The target is a DUF1508 domain-containing protein from Alphaproteobacteria.

Target sequence: MAAMTGVIRVCQEGRFRLYMADGRSELFILSRRAPLEPQDLEELARRKASVTVRCEDAPGRAARLAEDVTAAGTARR

Starting binder: SEEEKEELQFIIEYLFMMAMNGYEPKDSPAHKAYKEAKAIIAKGISEEQKAELRELAKKIRSEAKKEARKEGKSTSKVDSTYDKLMKLLA

In silico complex, binder last:
């Protein structure tokens, strides 16, 4: 299980690209096992929230499989 | 303009997202076309590059329509996204 942190700028029906601070971007598809719905991704993208994506490798595939997407940092306010 | 470049980048990626599925290989036709289009937009857009972007967008549209049909979905959102992109490249 790997984790990557960044911002989702574009998403469509569980498909998204994560843009990281170091200039990299990675392509993901939301797993059906993930504890969130595609509309939750759209909300995070709309807010330009920093998120952490937890994913599995997908050898031979264009996109990684995102098992979870959570807001990075503390939601204390 | 810089705003037009950002809008192009969003729309071409949105169109590409419609072509993706979980079984797509690393260098799928749609992904390759998207990467080429993104590189062109980053360099700046001449009239020659607009023609190239239109051809790349046609490839991505074709793949997105195939994916929509596989999923039993209407292709109308693909076409409307493509049309918006073509207006920006006019």
């Amino acid at each position: 299980m790997a984790a990557m942190t960044g911002v989702i700028r574009v998403c469509q029906e569980g498909r998204f690209r994560l843009y990281m601070a170091d200039g990299r971007s990675e392509l993901f598809i939301l797993s059906r096992r993930a504890p969130l719905e595609p509309q939750d991704l759209e909300e995070l993208a709309r807010r330009k929230a920093s998120v952490t994506v937890r994913c599995e490798d997908a050898p031979g595939r264009a996109a990684r499989l995102a098992e979870d997407v959570t807001a990075a940092g503390t939601a204390r306010r | 303009s810089e705003e037009e470049k950002e809008e192009l980048q969003f729309i071409i990626e949105y169109l590409f997202m419609m072509a993706m599925n979980g079984y797509e290989p690393k260098d799928s036709p749609a992904h390759k076309a998207y990467k080429e289009a993104k590189a062109i937009i980053a360099k700046g857009i001449s009239e020659e590059q607009k023609a190239e972007l239109r051809e790349l967008a046609k490839k991505i549209r074709s793949e997105a329509k195939k994916e929509a049909r596989k999923e039993g979905k209407s292709t109308s959102k693909v076409d409307s996204t493509y049309d918006k992109l073509m207006k920006l490249l006019a």

All structures and binding changes below were computed by a model assessing predicted interfaces, and none was measured.

## Round 1: positions 10, 18 and 77

F10W, M18I and K77E sent computed binding sharply down. Originally, the binder's first helix placed Phe10 against target Val10 and Met18 against target Gln12, which binder Lys77 grazed from the fourth helix. The variant could not be placed reliably, and no single change could be blamed.

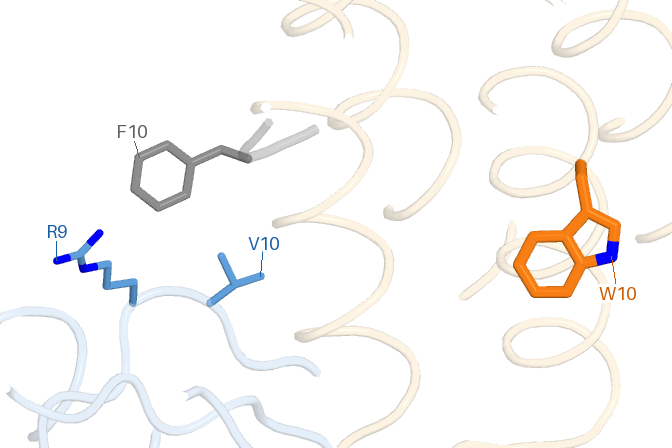
F10W overlaid on the earlier pose, with the old side chain gray, the new one orange, and target Arg9 and Val10 blue. These views use one predicted model apiece and draw its polar contacts as dashes; the description keeps to bonds found in a majority of the models.

## Round 2: positions 10 and 13

F10Y and E13D were together predicted to be advantageous. Both positions still touched target Val10, and the shorter Asp13 kept the hydrogen bond to target Tyr19 while losing the salt bridge to target Arg17. Perhaps in compensation, binder Tyr34 hydrogen-bonded to that arginine and binder Met17 reached target Cys11. This became the running best.

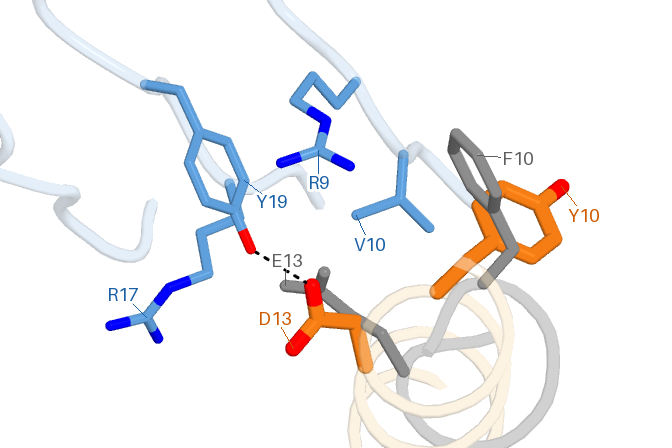
F10Y and E13D beside target Arg9, Val10, Arg17 and Tyr19.

## Round 3: position 26

K26S left computed binding about level and was not kept. Either residue in this binder loop lay against target Gly60 and Arg61 and formed a backbone-to-backbone hydrogen bond with the glycine. Such a bond needs no particular side chain, which probably explains the tolerance.

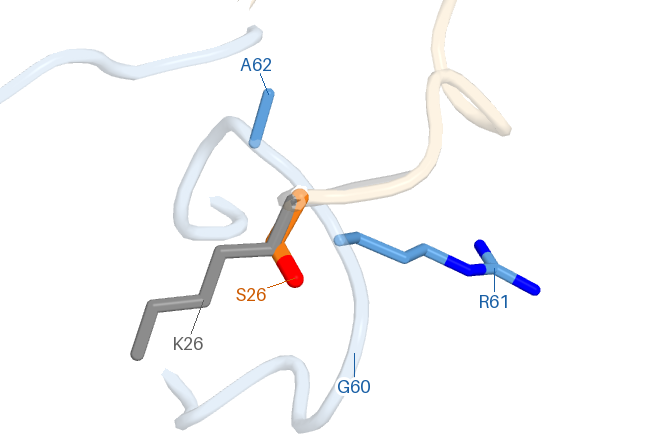
K26S near target Gly60, Arg61 and Ala62.

## Round 4: position 20

M20Q was strongly disfavored by the calculation. Binder Met20, in a loop, had nestled among target Arg15, Leu27, Ile29 and Ala63, with a backbone hydrogen bond to the arginine. Glutamine yielded no dependable complex, plausibly because its polar amide suited this largely nonpolar patch poorly.

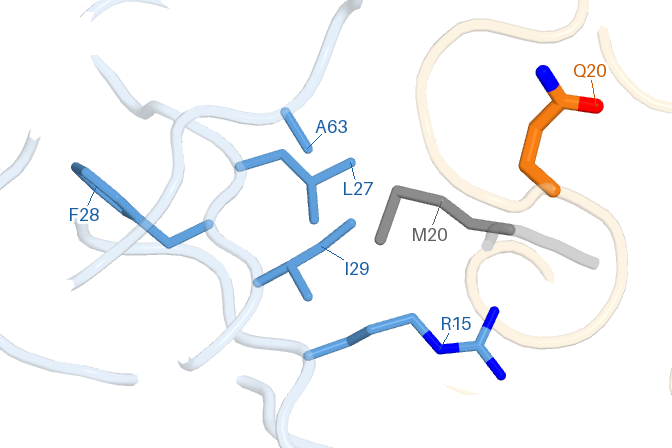
M20Q among target Arg15, Leu27, Ile29 and Ala63.

## Round 5: position 17

With M17L, computed binding went up, and the change was carried forward. In the binder's first helix, leucine retained contact with target Val10, Cys11, Arg15 and Phe16 and added Gln12, but lost the Arg17 contact and a backbone hydrogen bond to Arg15. Binder Tyr34 also reached target Leu27. The less flexible leucine may have fitted more economically.

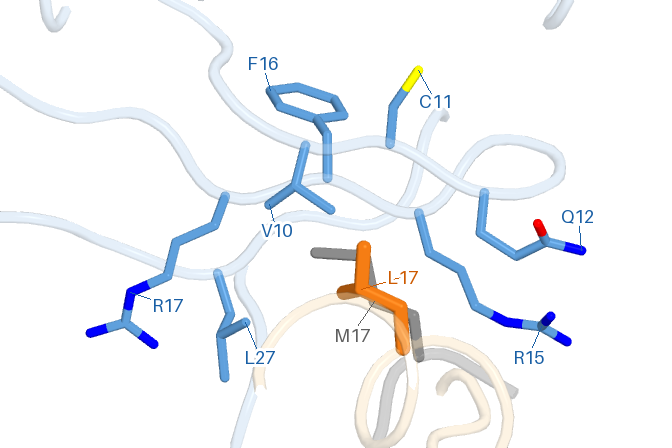
M17L facing target Val10, Cys11, Gln12, Arg15 and Phe16.

## Round 6: positions 20 and 73

M20F with K73E was predicted to be highly damaging. Binder Phe20 touched target Ala62 but no longer Leu27 or Ile29, suggesting that a rigid ring could not follow methionine's path. The charge reversal at binder loop position 73 also removed a salt bridge to target Glu13, so either change could have contributed.

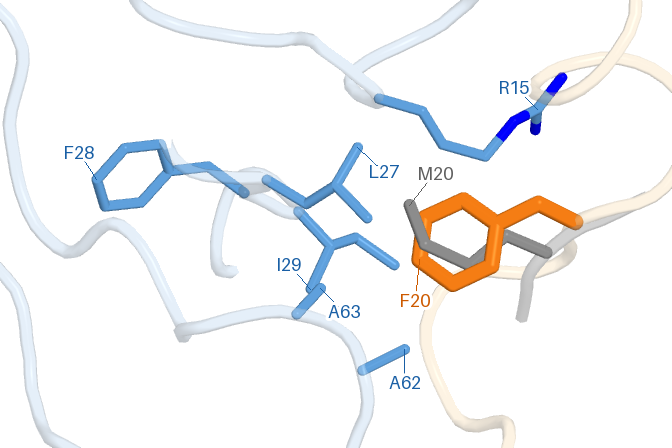
M20F with target Arg15, Leu27, Ile29, Ala62 and Ala63.

## Round 7: positions 17 and 26

The design with L17F and K26I was inferior by the score. Binder Phe17 added contacts with target Arg17 and Leu27, and binder Ile26 preserved those of lysine. However, binder Met18 lost target Gln12, and binder Met20 lost target Ile29 and Ala63. These losses may have outweighed the ring's gains.

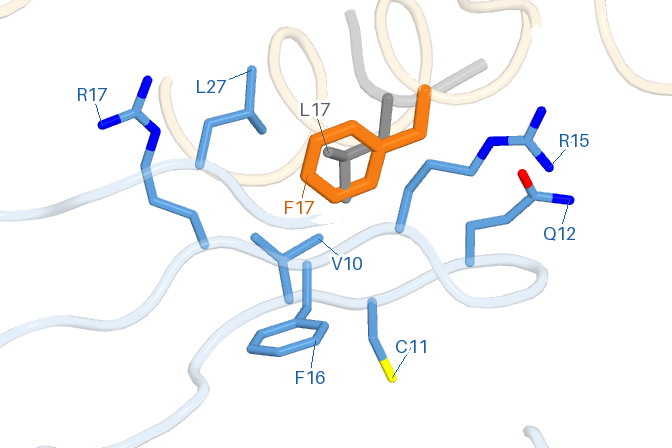
L17F near target Val10, Arg15, Arg17 and Leu27.

## Round 8: positions 17 and 38

L17D and K38W were expected to give a much weaker binder, and no trustworthy arrangement emerged. Aspartate put a charge at the closely packed Leu17 site, probably a costly burial. Tryptophan replaced Lys38 of the binder's second helix, which had hydrogen-bonded to target Tyr19 and touched target Arg17 despite their like charges.

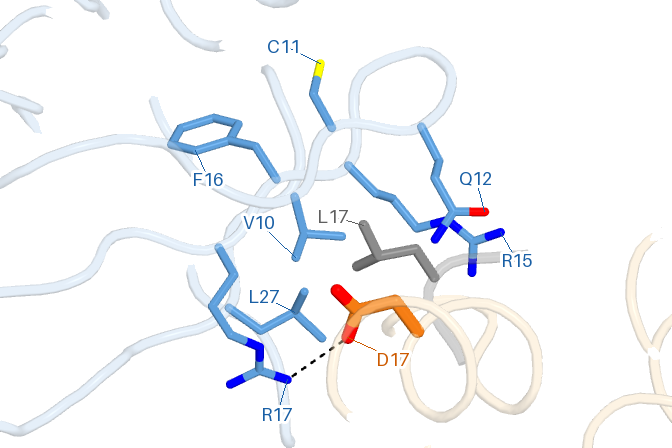
L17D beside target Val10, Gln12, Arg15 and Phe16.

## Round 9: positions 24, 25 and 34

Computed binding went far down with E24D, P25V and Y34K. Binder Glu24 had shared a backbone hydrogen bond with target Ala62, binder Pro25 had brushed the same target loop, and binder Tyr34 had engaged target Arg17 and Leu27. The binder shifted, leaving none of the replacements in steady contact. A new salt bridge from binder Asp13 to target Arg17 evidently did not compensate.

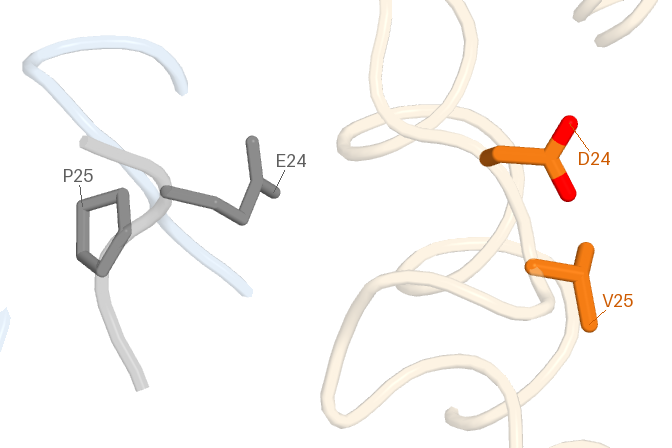
E24D and P25V, with the old binder overlaid on the new pose and no target residue close enough to draw.

## Round 10: positions 10 and 13

Y10A and D13V were heavily disfavored by the calculation, which found no convincing placement. Alanine offered less surface to target Val10, and valine's side chain could not hydrogen-bond to target Tyr19. Either might account for the drop.

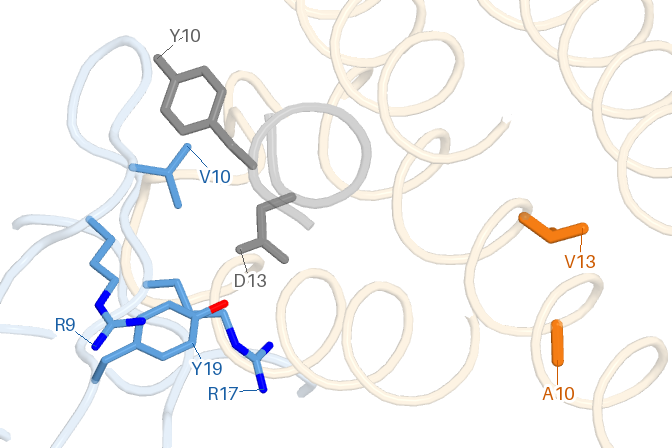
Y10A and D13V overlaid on the earlier pose, near target Val10 and Tyr19.

## Round 11: position 14

Y14K was predicted to be tolerated, with no clear gain, so the running best stood. Like tyrosine at this first-helix site, lysine touched target Val10 and hydrogen-bonded to target Gln12. It exchanged packing against that glutamine for a hydrogen bond to the backbone of target Cys11, apparently an even trade.

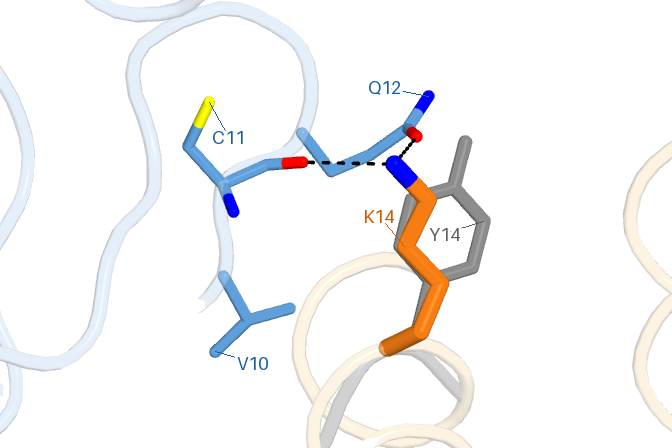
Y14K with target Val10, Cys11 and Gln12.

## Round 12: position 23

Y23K was far inferior by the score. Binder loop residue Tyr23 had rested against target Arg61, whereas the variant had no reliable binding mode. Aromatic rings pair well with arginine, and a positive lysine may instead have been repelled.

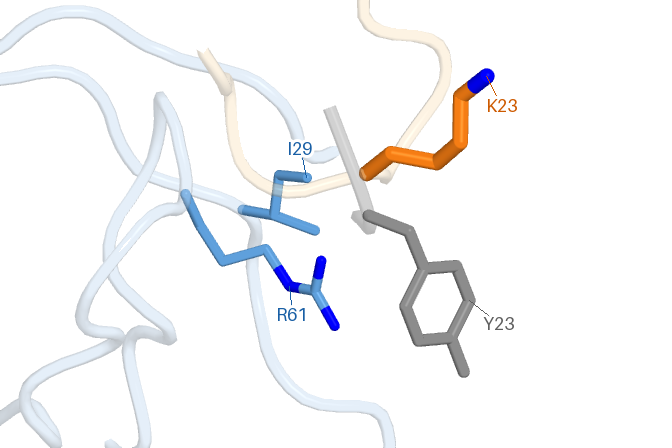
Y23K overlaid on the earlier pose, beside target Ile29 and Arg61.

## Round 13: positions 13 and 20

D13K and M20Y drove computed binding steeply down and left the complex uncertain. Lysine replaced the aspartate bonded to target Tyr19, probably bringing positive charge near target Arg17. Tyrosine may have been too bulky for methionine's place beside target Leu27 and Ile29.

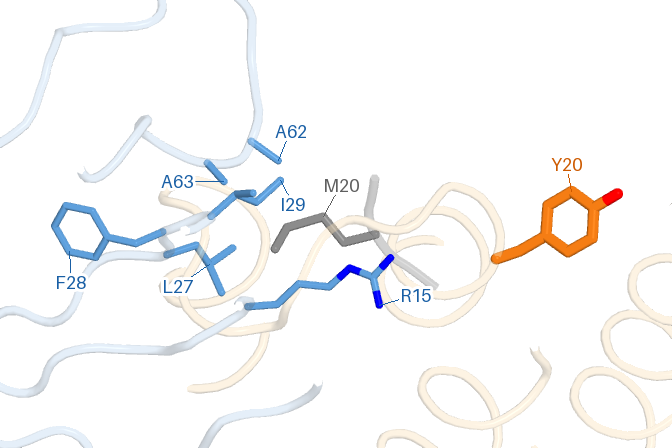
M20Y overlaid on the earlier pose, among target Arg15, Leu27, Ile29 and Ala63.

## Round 14: position 22

G22E was favored by the calculation and joined the running best. Glycine in this binder loop had only skimmed target Ile29 and Arg61, while glutamate reached target Leu65. No salt bridge appeared, so added packing seems a likelier explanation than charge.

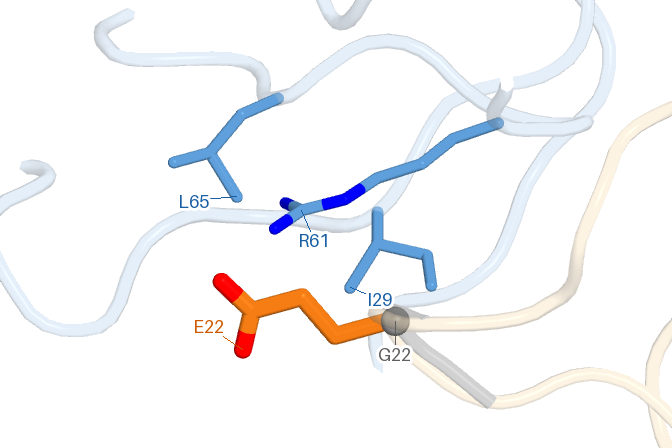
G22E near target Ile29, Arg61 and Leu65.

## Round 15: positions 20 and 73

M20A and K73E were predicted to be severely damaging. Binder Ala20 kept the backbone hydrogen bond to target Arg15 but packed only against target Leu27, presumably being too short to fill the site. Binder Glu73 faced target Glu13 with a like charge where there had been a salt bridge.

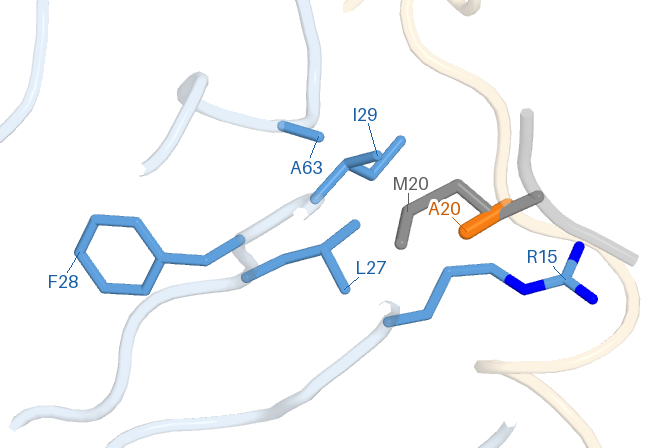
M20A with target Arg15, Leu27, Ile29 and Ala63.

## Round 16: positions 20, 22 and 73

Combining M20E, E22D and K73N gave what was expected to be a far weaker binder, with no credible placement. The changes put charge beside target Leu27 and Ile29, shortened the side chain reaching target Leu65, and removed the positive partner of target Glu13. Their effects could not be separated.

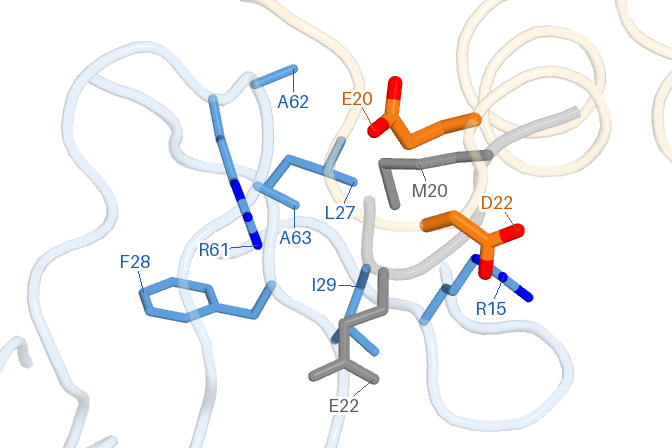
M20E and E22D near target Arg15, Leu27, Ile29 and Arg61.

## Round 17: positions 17 and 31

After L17M and H31Y, computed binding went down greatly. Binder Met17 kept leucine's contacts and added target Arg17, while Tyr31 in the binder's second helix touched target Ala62 as histidine had. Binder Met20, Tyr34 and Lys38 lost packing against target Ile29, Leu27 and Arg17, respectively. The contacts at the changed positions did not explain so large a fall.

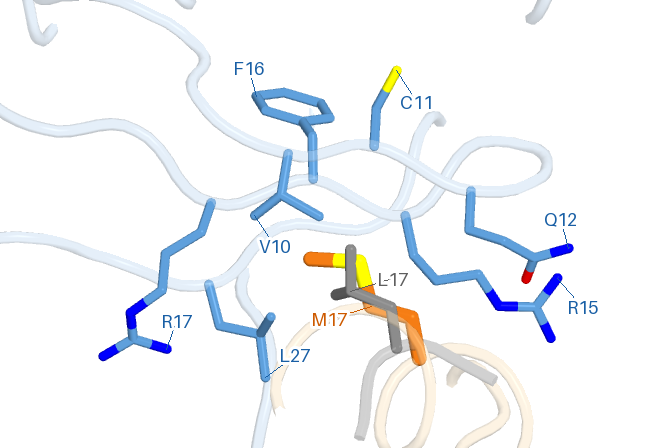
L17M beside target Val10, Arg15, Phe16 and Arg17.

## Round 18: positions 10, 17 and 22

Y10L, L17F and E22R together were superior by the score, and all were kept. Binder Leu10 traded target Val10 for Arg9 and Tyr19, and binder Phe17 added target Arg17 and Leu27. Binder Arg22 left target Leu65 for Ile29 and Arg32, despite the like charge, and hydrogen-bonded to the backbone of target Leu30.

Binder Glu6 gained a salt bridge to target Arg9 and binder Tyr23 a hydrogen bond to target Arg32, although binder Glu71 lost its salt bridge to target Arg15. Unlike in round 7, binder Met20 kept its contacts alongside Phe17. That may have mattered, but no change could be credited alone.

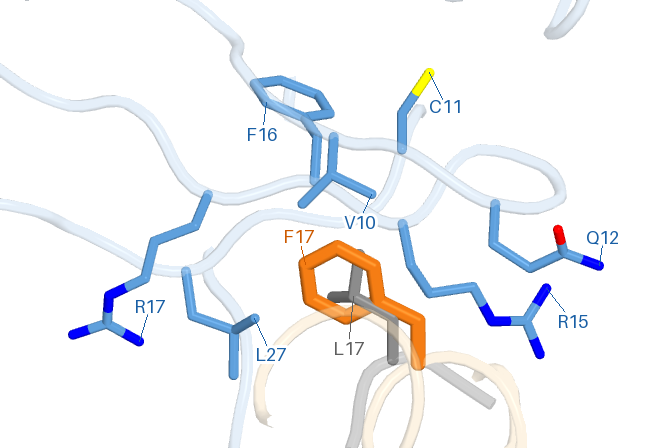
L17F among target Val10, Arg15, Phe16, Arg17 and Leu27.

## What the target wants

The best design overall came from round 18 and was predicted to bind far better than the start, carrying F10L, E13D, M17F and G22R.

Final binder: SEEEKEELQLIIDYLFFMAMNRYEPKDSPAHKAYKEAKAIIAKGISEEQKAELRELAKKIRSEAKKEARKEGKSTSKVDSTYDKLMKLLA

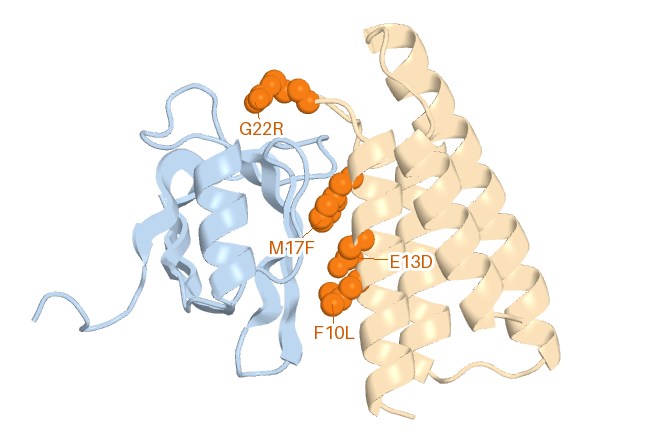
The final complex, with the target pale blue, the binder pale orange and side chains differing from the start as orange spheres.

The predictions favor a hydrophobic center at binder positions 17 and 20. Position 17, against the target strand around Phe16, suits leucine or, in some combinations, phenylalanine. Position 20 suits methionine reaching target Leu27, Ile29 and Ala63. Every variant replacing it fared much worse, though only glutamine was tested alone.

Around this center, the calculation favors a sizable hydrophobic or aromatic residue at binder position 10, an acidic partner for target Tyr19 at 13, a long side chain of either charge at 22, and tyrosine against target Arg61 at 23. Binder Glu24, Tyr34, Lys38 and Lys73 seem worth keeping, on evidence from combined changes, while positions 14 and 26 tolerate lysine and serine, respectively. The predictions argue against polar or charged residues in the center, lysine beside target Arg61, an acid at binder position 73 facing target Glu13, and new contacts that come at the expense of binder Met20's packing.